# An antibody Fv against Pput_1301

Target, UPF0260 protein Pput_1301 from Pseudomonas putida: MIAENAPFWRRKTLEQLSQQEWESLCDGCGLCCLQKLEDEDDNSVYYTRIACKLLDLDTCQCSDYPNRFAHVPDCIQLTPGKADQFKWLPSTCGYRLVSEGKDLPAWHHLVCGDRQQVHEQRISQSGRMLSEHDVHEDDWEDHLIFRAS

Starting Fv: VH: EVQLQESGPSLVKPSQTLSLTCSVTGDSVTSDAWSWIRKFPGNKLEYMGYISFSGHIRYHPSLKSRISITRDTSKNQHYLQLSSVTTEDTATYYCANRLPEYWGEGTLVTVSA VL: DIVLTQSPATLSVTPGDSVSLSCRASQSVKNFLHWYQQKSHESPRLLIKYASTLESGIPSRFSGSGSGTDFTLSINSVETEDFGMYFCQQDLSPIYTFGGGTKLEIK

Predicted starting complex, target first:
């Protein structure tokens, strides 16, 4: 039995993860920072190509992560205690995958060692987004890119 | 893989309504935005309009009074209706997704008395 | 409407030549500009999306560049199968538009 050789996300519960292990689950795709539209009839969630004003559109990194809540009060905070709310995250998101007991994909930096694969595999929308500064909310329906599963 | 196939008449008389069907396989009609594009004699392409993931519709302004794009999720199809056609509507009609990256084979529709 | 103007209208070349096709937008489309090839009796084929991203399965002799209003499709060492029509298209504005096309033909 070689359980100690398995990666930490297969061996530990979410509550057993160190802060460093928890933060490392983020693949850096930036998809959670895209504006979303919800259909009020069936509660389907649709992602747009319209990004939070803080998101760097090329790197998919928050431009002021430490102070993000001062600028964007509704900004997402992901904690192990909120795992039951992760269904809205993209199906590729490391936090969602691990909360569902699934393995990380081959392009995830914890698997392949390369933080650029999320962009090279086009999991992120790097270079294909618009800032919310540039698009009026009434026009967001013209910018849908996929339906959340 | 996603495949698109147009179907409908190849000949339509002036003043009638042109009706075309696009059958989608390999994806759900609610998983993308679906469009109609036509190519006139002389190689001009016109993006006629689309129906989005949520059913939101956009039409080319010059067609707005005559065009209808709809979908049927149970049949995985989307449809074009173009009313009051003239000989100037003679074109090859393609169904496609929004970008587009997937195109149907196209169907030539001739409007002639 | 955003007007896309392609030049030249016709480009006559010998296989092995390298060529550049131009697309100019009447207002900025940022990088929301795509390139298509259409051969006789075929449907259009996506070559380049978002100005410079090569579509899967498209030969590396094709490349795209530009942003804003001025865009270029380049073909390094044209092959006989490359002759046909080339169209640019923008999807920034909901009434998406195509350019008038460039015909690439054998000299």
């Amino acid at each position: 039995m070689i359980a100690e050789n398995a990666p930490f996300w297969r061996r530990k519960t979410l509550e057993q993860l160190s802060q460093q292990e928890w933060e490392s689950l983020c693949d850096g795709c930036g998809l959670c920072c895209l504006q979303k539209l919800e259909d009020e009839d069936d509660n389907s969630v649709y992602y747009t190509r319209i990004a939070c004003k803080l998101l760097d559109l090329d790197t998919c990194q928050c431009s002021d992560y430490p102070n993000r809540f001062a600028h964007v009060p509704d900004c997402i905070q992901l904690t192990p205690g909120k795992a039951d709310q992760f269904k809205w995250l993209p199906s590729t998101c490391g936090y969602r995958l691990v909360s569902e007991g699934k393995d990380l994909p081959a392009w995830h930096h914890l698997v392949c060692g390369d933080r650029q694969q999320v962009h090279e595999q086009r999991i992120s929308q790097s270079g294909r987004m618009l800032s919310e500064h540039d698009v009026h909310e009434d026009d967001w329906e013209d910018h849908l890119i996929f339906r959340a599963s | 893989e996603v495949q698109l196939q147009e179907s409908g008449p190849s000949l339509v008389k002036p003043s009638q309504t042109l009706s075309l069907t696009c059958s989608v396989t390999g994806d759900s009609v609610t998983s993308d935005a679906w469009s109609w594009i036509r190519k006139f004699p002389g190689n001009k392409l016109e993006y006629m309009g689309y129906i989005s993931f949520s059913g939101h519709i956009r039409y080319h302004p010059s067609l707005k009074s005559r065009i209808s794009i709809t979908r049927d999720t149970s049949k995985n199809q989307h449809y074009l209706q173009l009313s009051s056609v003239t000989t100037e509507d003679t074109a090859t009609y393609y169904c496609a997704n929004r970008l587009p990256e997937y195109w149907g084979e196209g169907t030539l529709v001739t409007v002639s008395a | 409407d955003i007007v896309l103007t392609q030049s030249p209208a016709t480009l006559s070349v010998t296989p092995g030549d390298s060529v550049s096709l131009s697309c100019r937008a009447s207002q900025s489309v940022k990088n929301f500009l795509h390139w298509y090839q259409q051969k006789s009796h075929e449907s259009p084929r996506l070559l380049i999306k978002y100005a410079s991203t090569l579509e899967s399965g498209i030969p590396s002799r094709f490349s795209g560049s530009g942003s804003g209003t001025d865009f270029t499709l380049s073909i390094n060492s044209v092959e006989t199968e490359d002759f046909g029509m080339y169209f640019c298209q923008q999807d920034l504005s909901p009434i998406y538009t195509f350019g008038g096309g460039t015909k690439l033909e054998i000299k």

H: and L: mark the binder's heavy and light chains; unprefixed residues are the target's. Numbering is sequential along each chain. All structures and binding changes here are computed, not observed.

The heavy chain starts against Y46 and the E141–F146 stretch, while the light chain meets R49, G127, R128, L130 and D134. Each candidate is compared with the parent sequence, the best design so far.

## The R49–L130 patch and the Y46 surface

Q: If we introduce L:F32L, should we expect the binder to improve?

A: No, expect a large decline. The CDR-L1 phenylalanine lies against R49, R128 and L130. With the smaller leucine, no reliable pose emerges, suggesting that this parent depends on the ring.

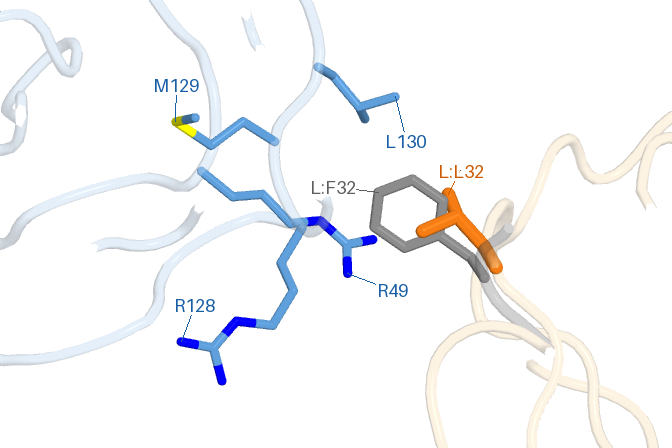
L:F32L overlaid on the parent's pose near R49, R128 and L130, with the old side chain gray, the new orange and the target blue. Dashes in these pictures mark polar contacts in a single prediction; the description keeps to bonds found in a majority of the models.

Q: True or false: H:F53W, H:S54Y and L:F32L together would favor binding.

A: False; they are predicted to disfavor it strongly. In CDR-H2, H:F53 covers Y46 and L144–F146, and H:S54 touches Y46. The candidate has no dependable pose, but L:F32L alone does that too, so the larger rings cannot be judged.

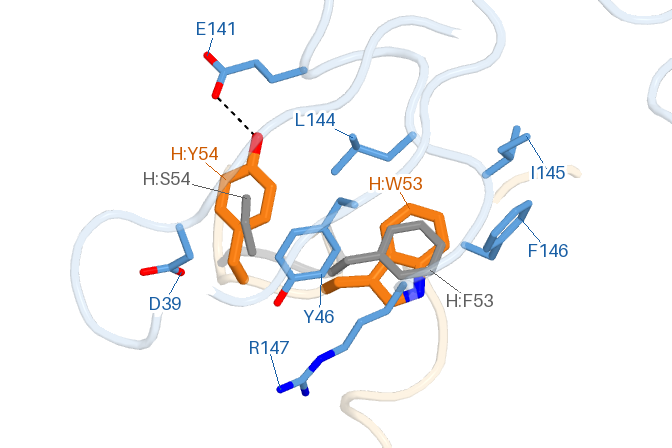
H:F53W and H:S54Y near Y46, L144 and F146.

Q: Does H:S54E make this a weaker binder?

A: Yes, much weaker in the prediction. The serine's contact with Y46 gives way to an uncertain pose. Nearby E141 may repel the added negative charge.

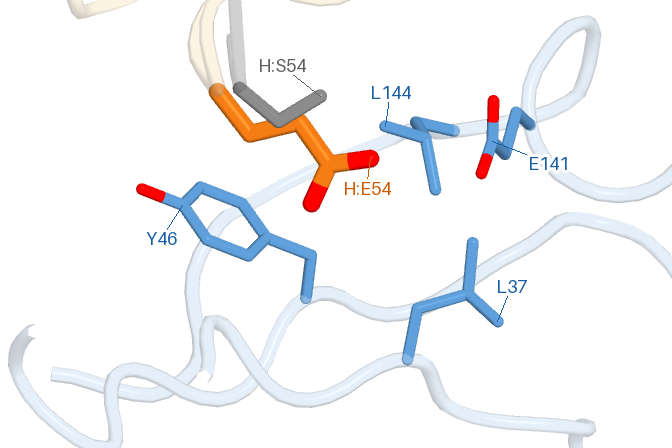
H:S54E near Y46 and E141.

Q: How do L:F32N, L:Y50S and L:P94G affect affinity?

A: Predicted affinity falls sharply, and the binder cannot be placed reliably. The mutations remove side chains resting on the R49–L130 patch, R128 and D142, respectively. Lost packing is a plausible cause, though no mutation is isolated.

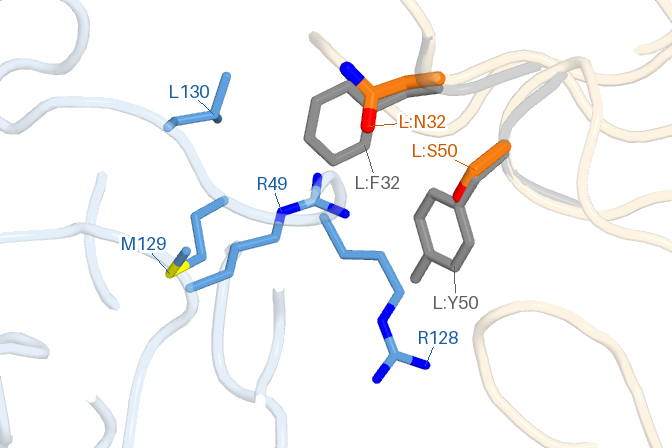
L:F32N and L:Y50S overlaid on the parent's pose near R49, R128 and L130.

Q: Should we expect an improvement from L:F32E?

A: No, expect a large decline, again without a trustworthy pose. Glutamate could pair with R49 or R128, but charge apparently cannot replace nonpolar packing here.

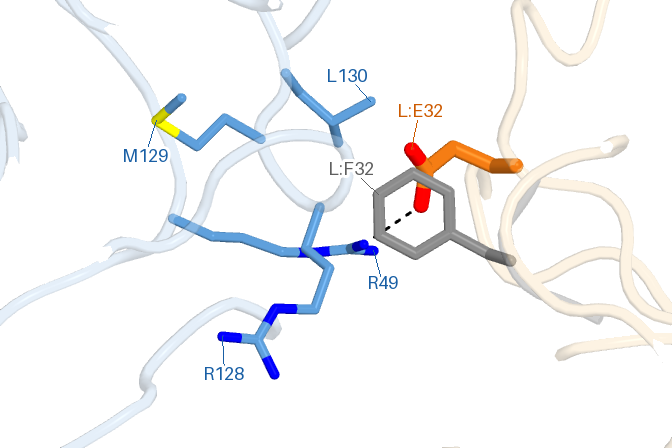
L:F32E near R49, R128 and L130.

## Around D142 and L144

Q: True or false: H:H56F would favor binding.

A: False; predicted binding is essentially unaffected. In CDR-H2, phenylalanine keeps the E141 contact and trades histidine's hydrogen bond to D142 for packing. H:R98 also gains a hydrogen bond to the L144 backbone, so the changes may balance.

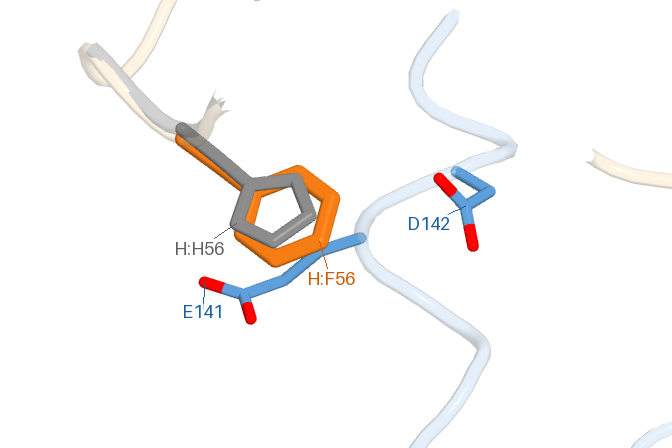
H:H56F beside E141 and D142.

Q: Would H:S52M weaken binding?

A: No, binding is predicted to strengthen. The CDR-H2 serine only grazes L144, whereas methionine packs against it, probably burying more hydrophobic surface. H:R98 also bonds to the L144 backbone, and the like-charge approaches of H:R98 to R49 and L:K49 to R128 disappear. This candidate becomes the parent sequence.

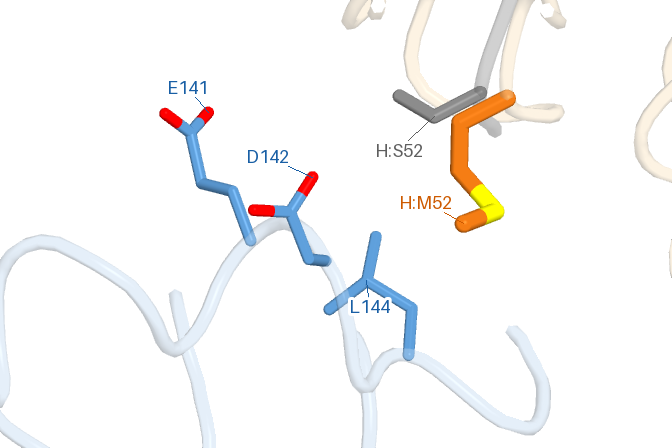
H:S52M beside D142 and L144.

Q: What is the effect of H:R98M on affinity?

A: Predicted affinity decreases. The CDR-H3 arginine donates a hydrogen bond to the L144 backbone. Methionine cannot, and merely brushes D142, which probably explains the decline.

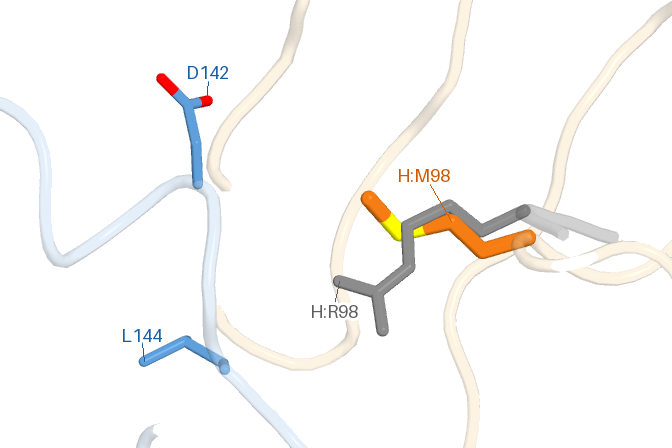
H:R98M near D142 and L144.

## The charged edges

Q: If we introduce L:T53E, should the binder improve?

A: Yes, improvement is expected. The CDR-L2 threonine scarcely reaches R122, while glutamate forms salt bridges with both R122 and R128. These apparently outweigh the renewed closeness of L:K49 to R128. The mutation joins the parent sequence.

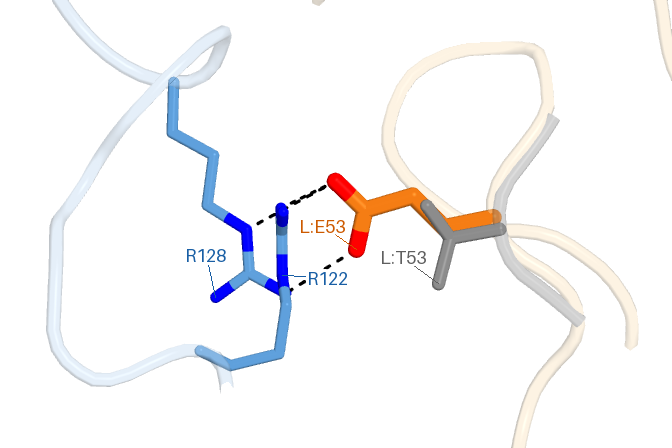
L:T53E beside R122 and R128.

Q: True or false: H:R58N would favor binding.

A: False; predicted binding is about the same. This CDR-H2 position swaps its salt bridge with D142 for a hydrogen bond, and H:Y50 loses its own bond to D142. Neither lost interaction seems essential.

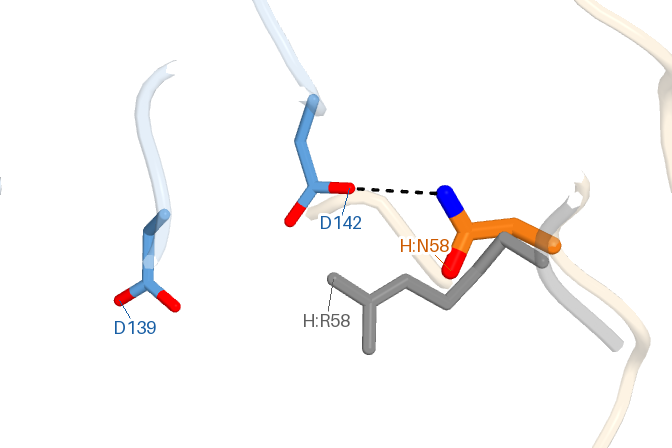
H:R58N near D139 and D142.

## Aromatic contacts on both chains

Q: Do H:F53W, H:S54W and L:F32W make a weaker binder?

A: Yes, a far weaker one is predicted. L:W32 retains the parent's contacts with R49 and R128–L130. H:W54 spreads onto L37, D39, E141 and L144, but H:W53 loses I145 and F146. The tryptophans may crowd the site, though none is tested alone.

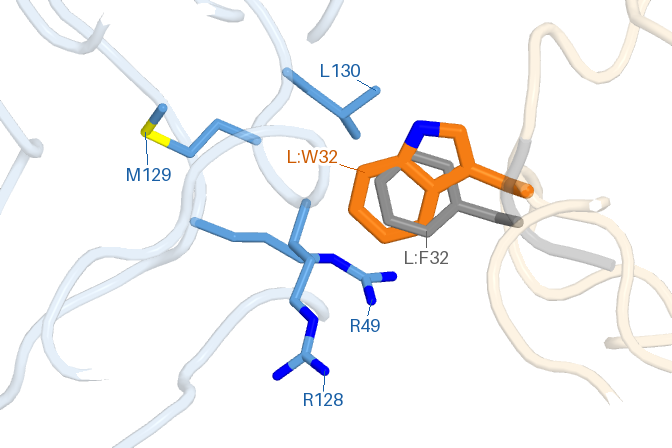
L:F32W against R49, R128, M129 and L130.

Q: How do H:S54Y, L:F32L and L:E55D affect affinity?

A: Predicted affinity decreases. H:Y54 adds L144 to its Y46 contact, while L:L32 gives up R128 and M129. Neither acid at L:55, in CDR-L2, steadily touches the target. The lost packing may contribute, but the mutations cannot be separated.

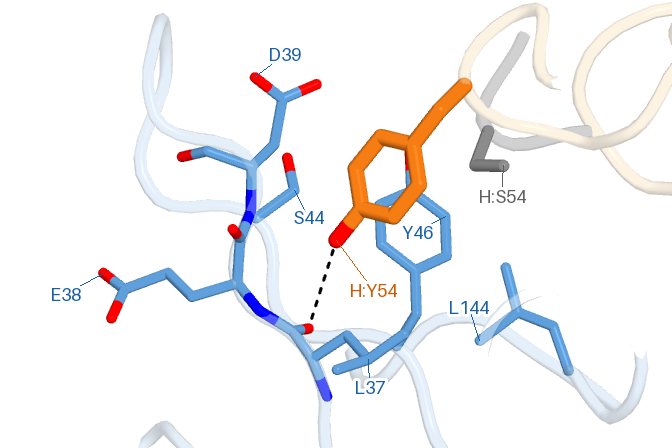
H:S54Y near Y46 and L144.

Q: Should H:F53Y, L:F32L and L:D91E improve the binder?

A: No, expect no meaningful change. H:Y53 adds hydrogen bonds to the backbone of I145 and F146. L:L32 again loses R128 and M129, and L:E91 in CDR-L3 keeps the R49 salt bridge but drops a backbone hydrogen bond. Gains and losses may cancel.

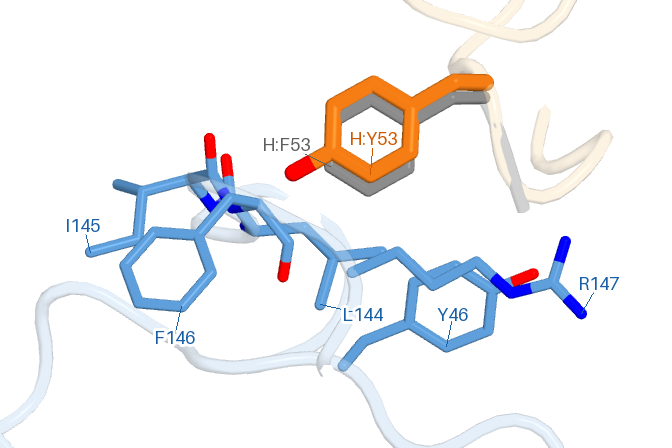
H:F53Y beside Y46, L144, I145 and F146.

Q: True or false: L:Y50F would favor binding.

A: False; binding is predicted to hold steady. Either CDR-L2 ring rests against R128, so the hydroxyl appears dispensable.

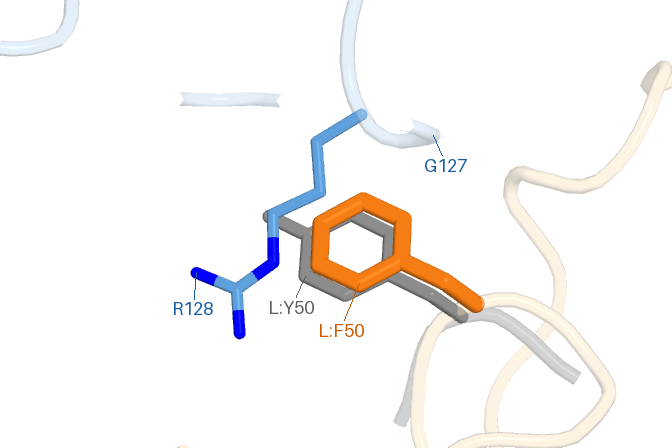
L:Y50F beside G127 and R128.

Q: Would H:R58Y, L:E53W and L:P94N weaken binding?

A: No, predicted binding is equivalent. L:W53 replaces its salt bridges with packing along R122 and S126–R128. H:Y58 gives up its salt bridge too, and it and L:N94 hydrogen-bond to D142 in place of H:Y50 and H:H56. The new contacts seem to compensate.

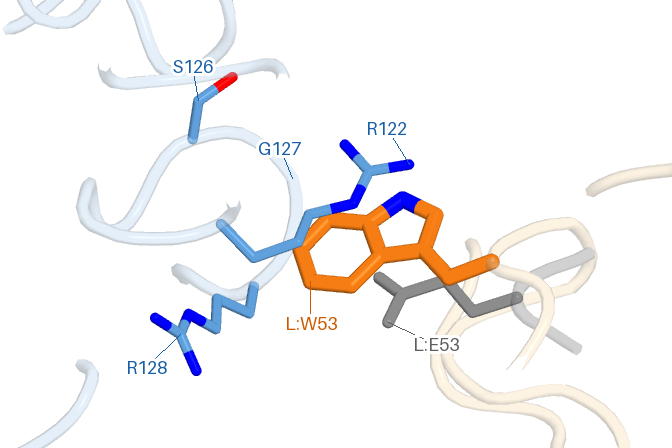
L:E53W along R122, S126, G127 and R128.

## Around G127 and L130

Q: What do L:N31K, L:F32L and L:L92A do to affinity?

A: Predicted affinity increases. In CDR-L1, L:K31 trades a hydrogen bond to the G127 backbone for packing there and a salt bridge with D58. L:L32 loses M129 but holds R49, R128 and L130, and L:A92 in CDR-L3 still touches L130. Elsewhere, H:R58 reaches D139, L:K30 meets L57, and L:Y96 bonds to the D142 backbone. The new salt bridges may help, but credit belongs to the set, which is carried forward.

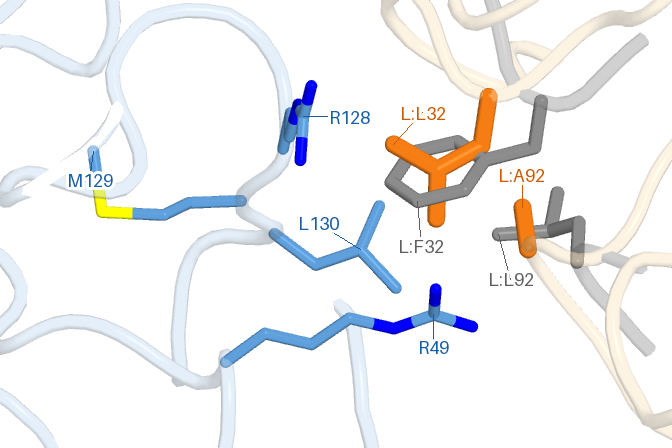
L:F32L and L:L92A near R49, R128 and L130.

## The resulting design

The best design carries H:S52M, L:T53E, L:N31K, L:F32L and L:L92A. It is predicted to bind far better than the start, with a confidently modelled interface.

Final Fv: VH: EVQLQESGPSLVKPSQTLSLTCSVTGDSVTSDAWSWIRKFPGNKLEYMGYIMFSGHIRYHPSLKSRISITRDTSKNQHYLQLSSVTTEDTATYYCANRLPEYWGEGTLVTVSA VL: DIVLTQSPATLSVTPGDSVSLSCRASQSVKKLLHWYQQKSHESPRLLIKYASELESGIPSRFSGSGSGTDFTLSINSVETEDFGMYFCQQDASPIYTFGGGTKLEIK

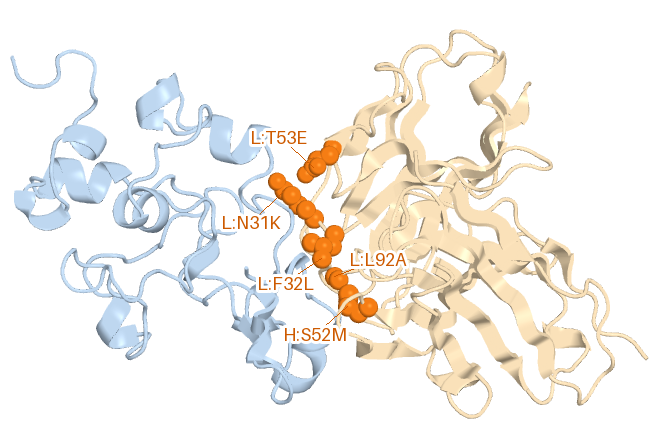
The final complex, with the target pale blue, the binder pale orange and the mutated side chains as orange spheres.

## What this target wants

On the heavy chain, the predictions favor methionine at H:52 against L144, an aromatic at H:53 over Y46 and L144–F146, and arginine at H:98 to bond with the target's backbone. Serine suits H:54, where every candidate with a larger residue fares worse, although only glutamate is tested alone. Around D142, H:56 and H:58 tolerate substitution.

On the light chain, they favor glutamate at L:53 facing R122 and R128, with tryptophan tolerated in one combination. L:50 accepts either tyrosine or phenylalanine against R128, and an acid at L:91 pairs with R49. L:32 needs a hydrophobic side chain over R49, R128 and L130. Leucine there depends on context: it is strongly disfavored in the starting design, yet belongs to the best one, alongside lysine at L:31 reaching D58 and alanine at L:92.

The predictions argue against glutamate at L:32 or H:54, stripping several packing side chains at once, and placing tryptophans at H:53, H:54 and L:32 together.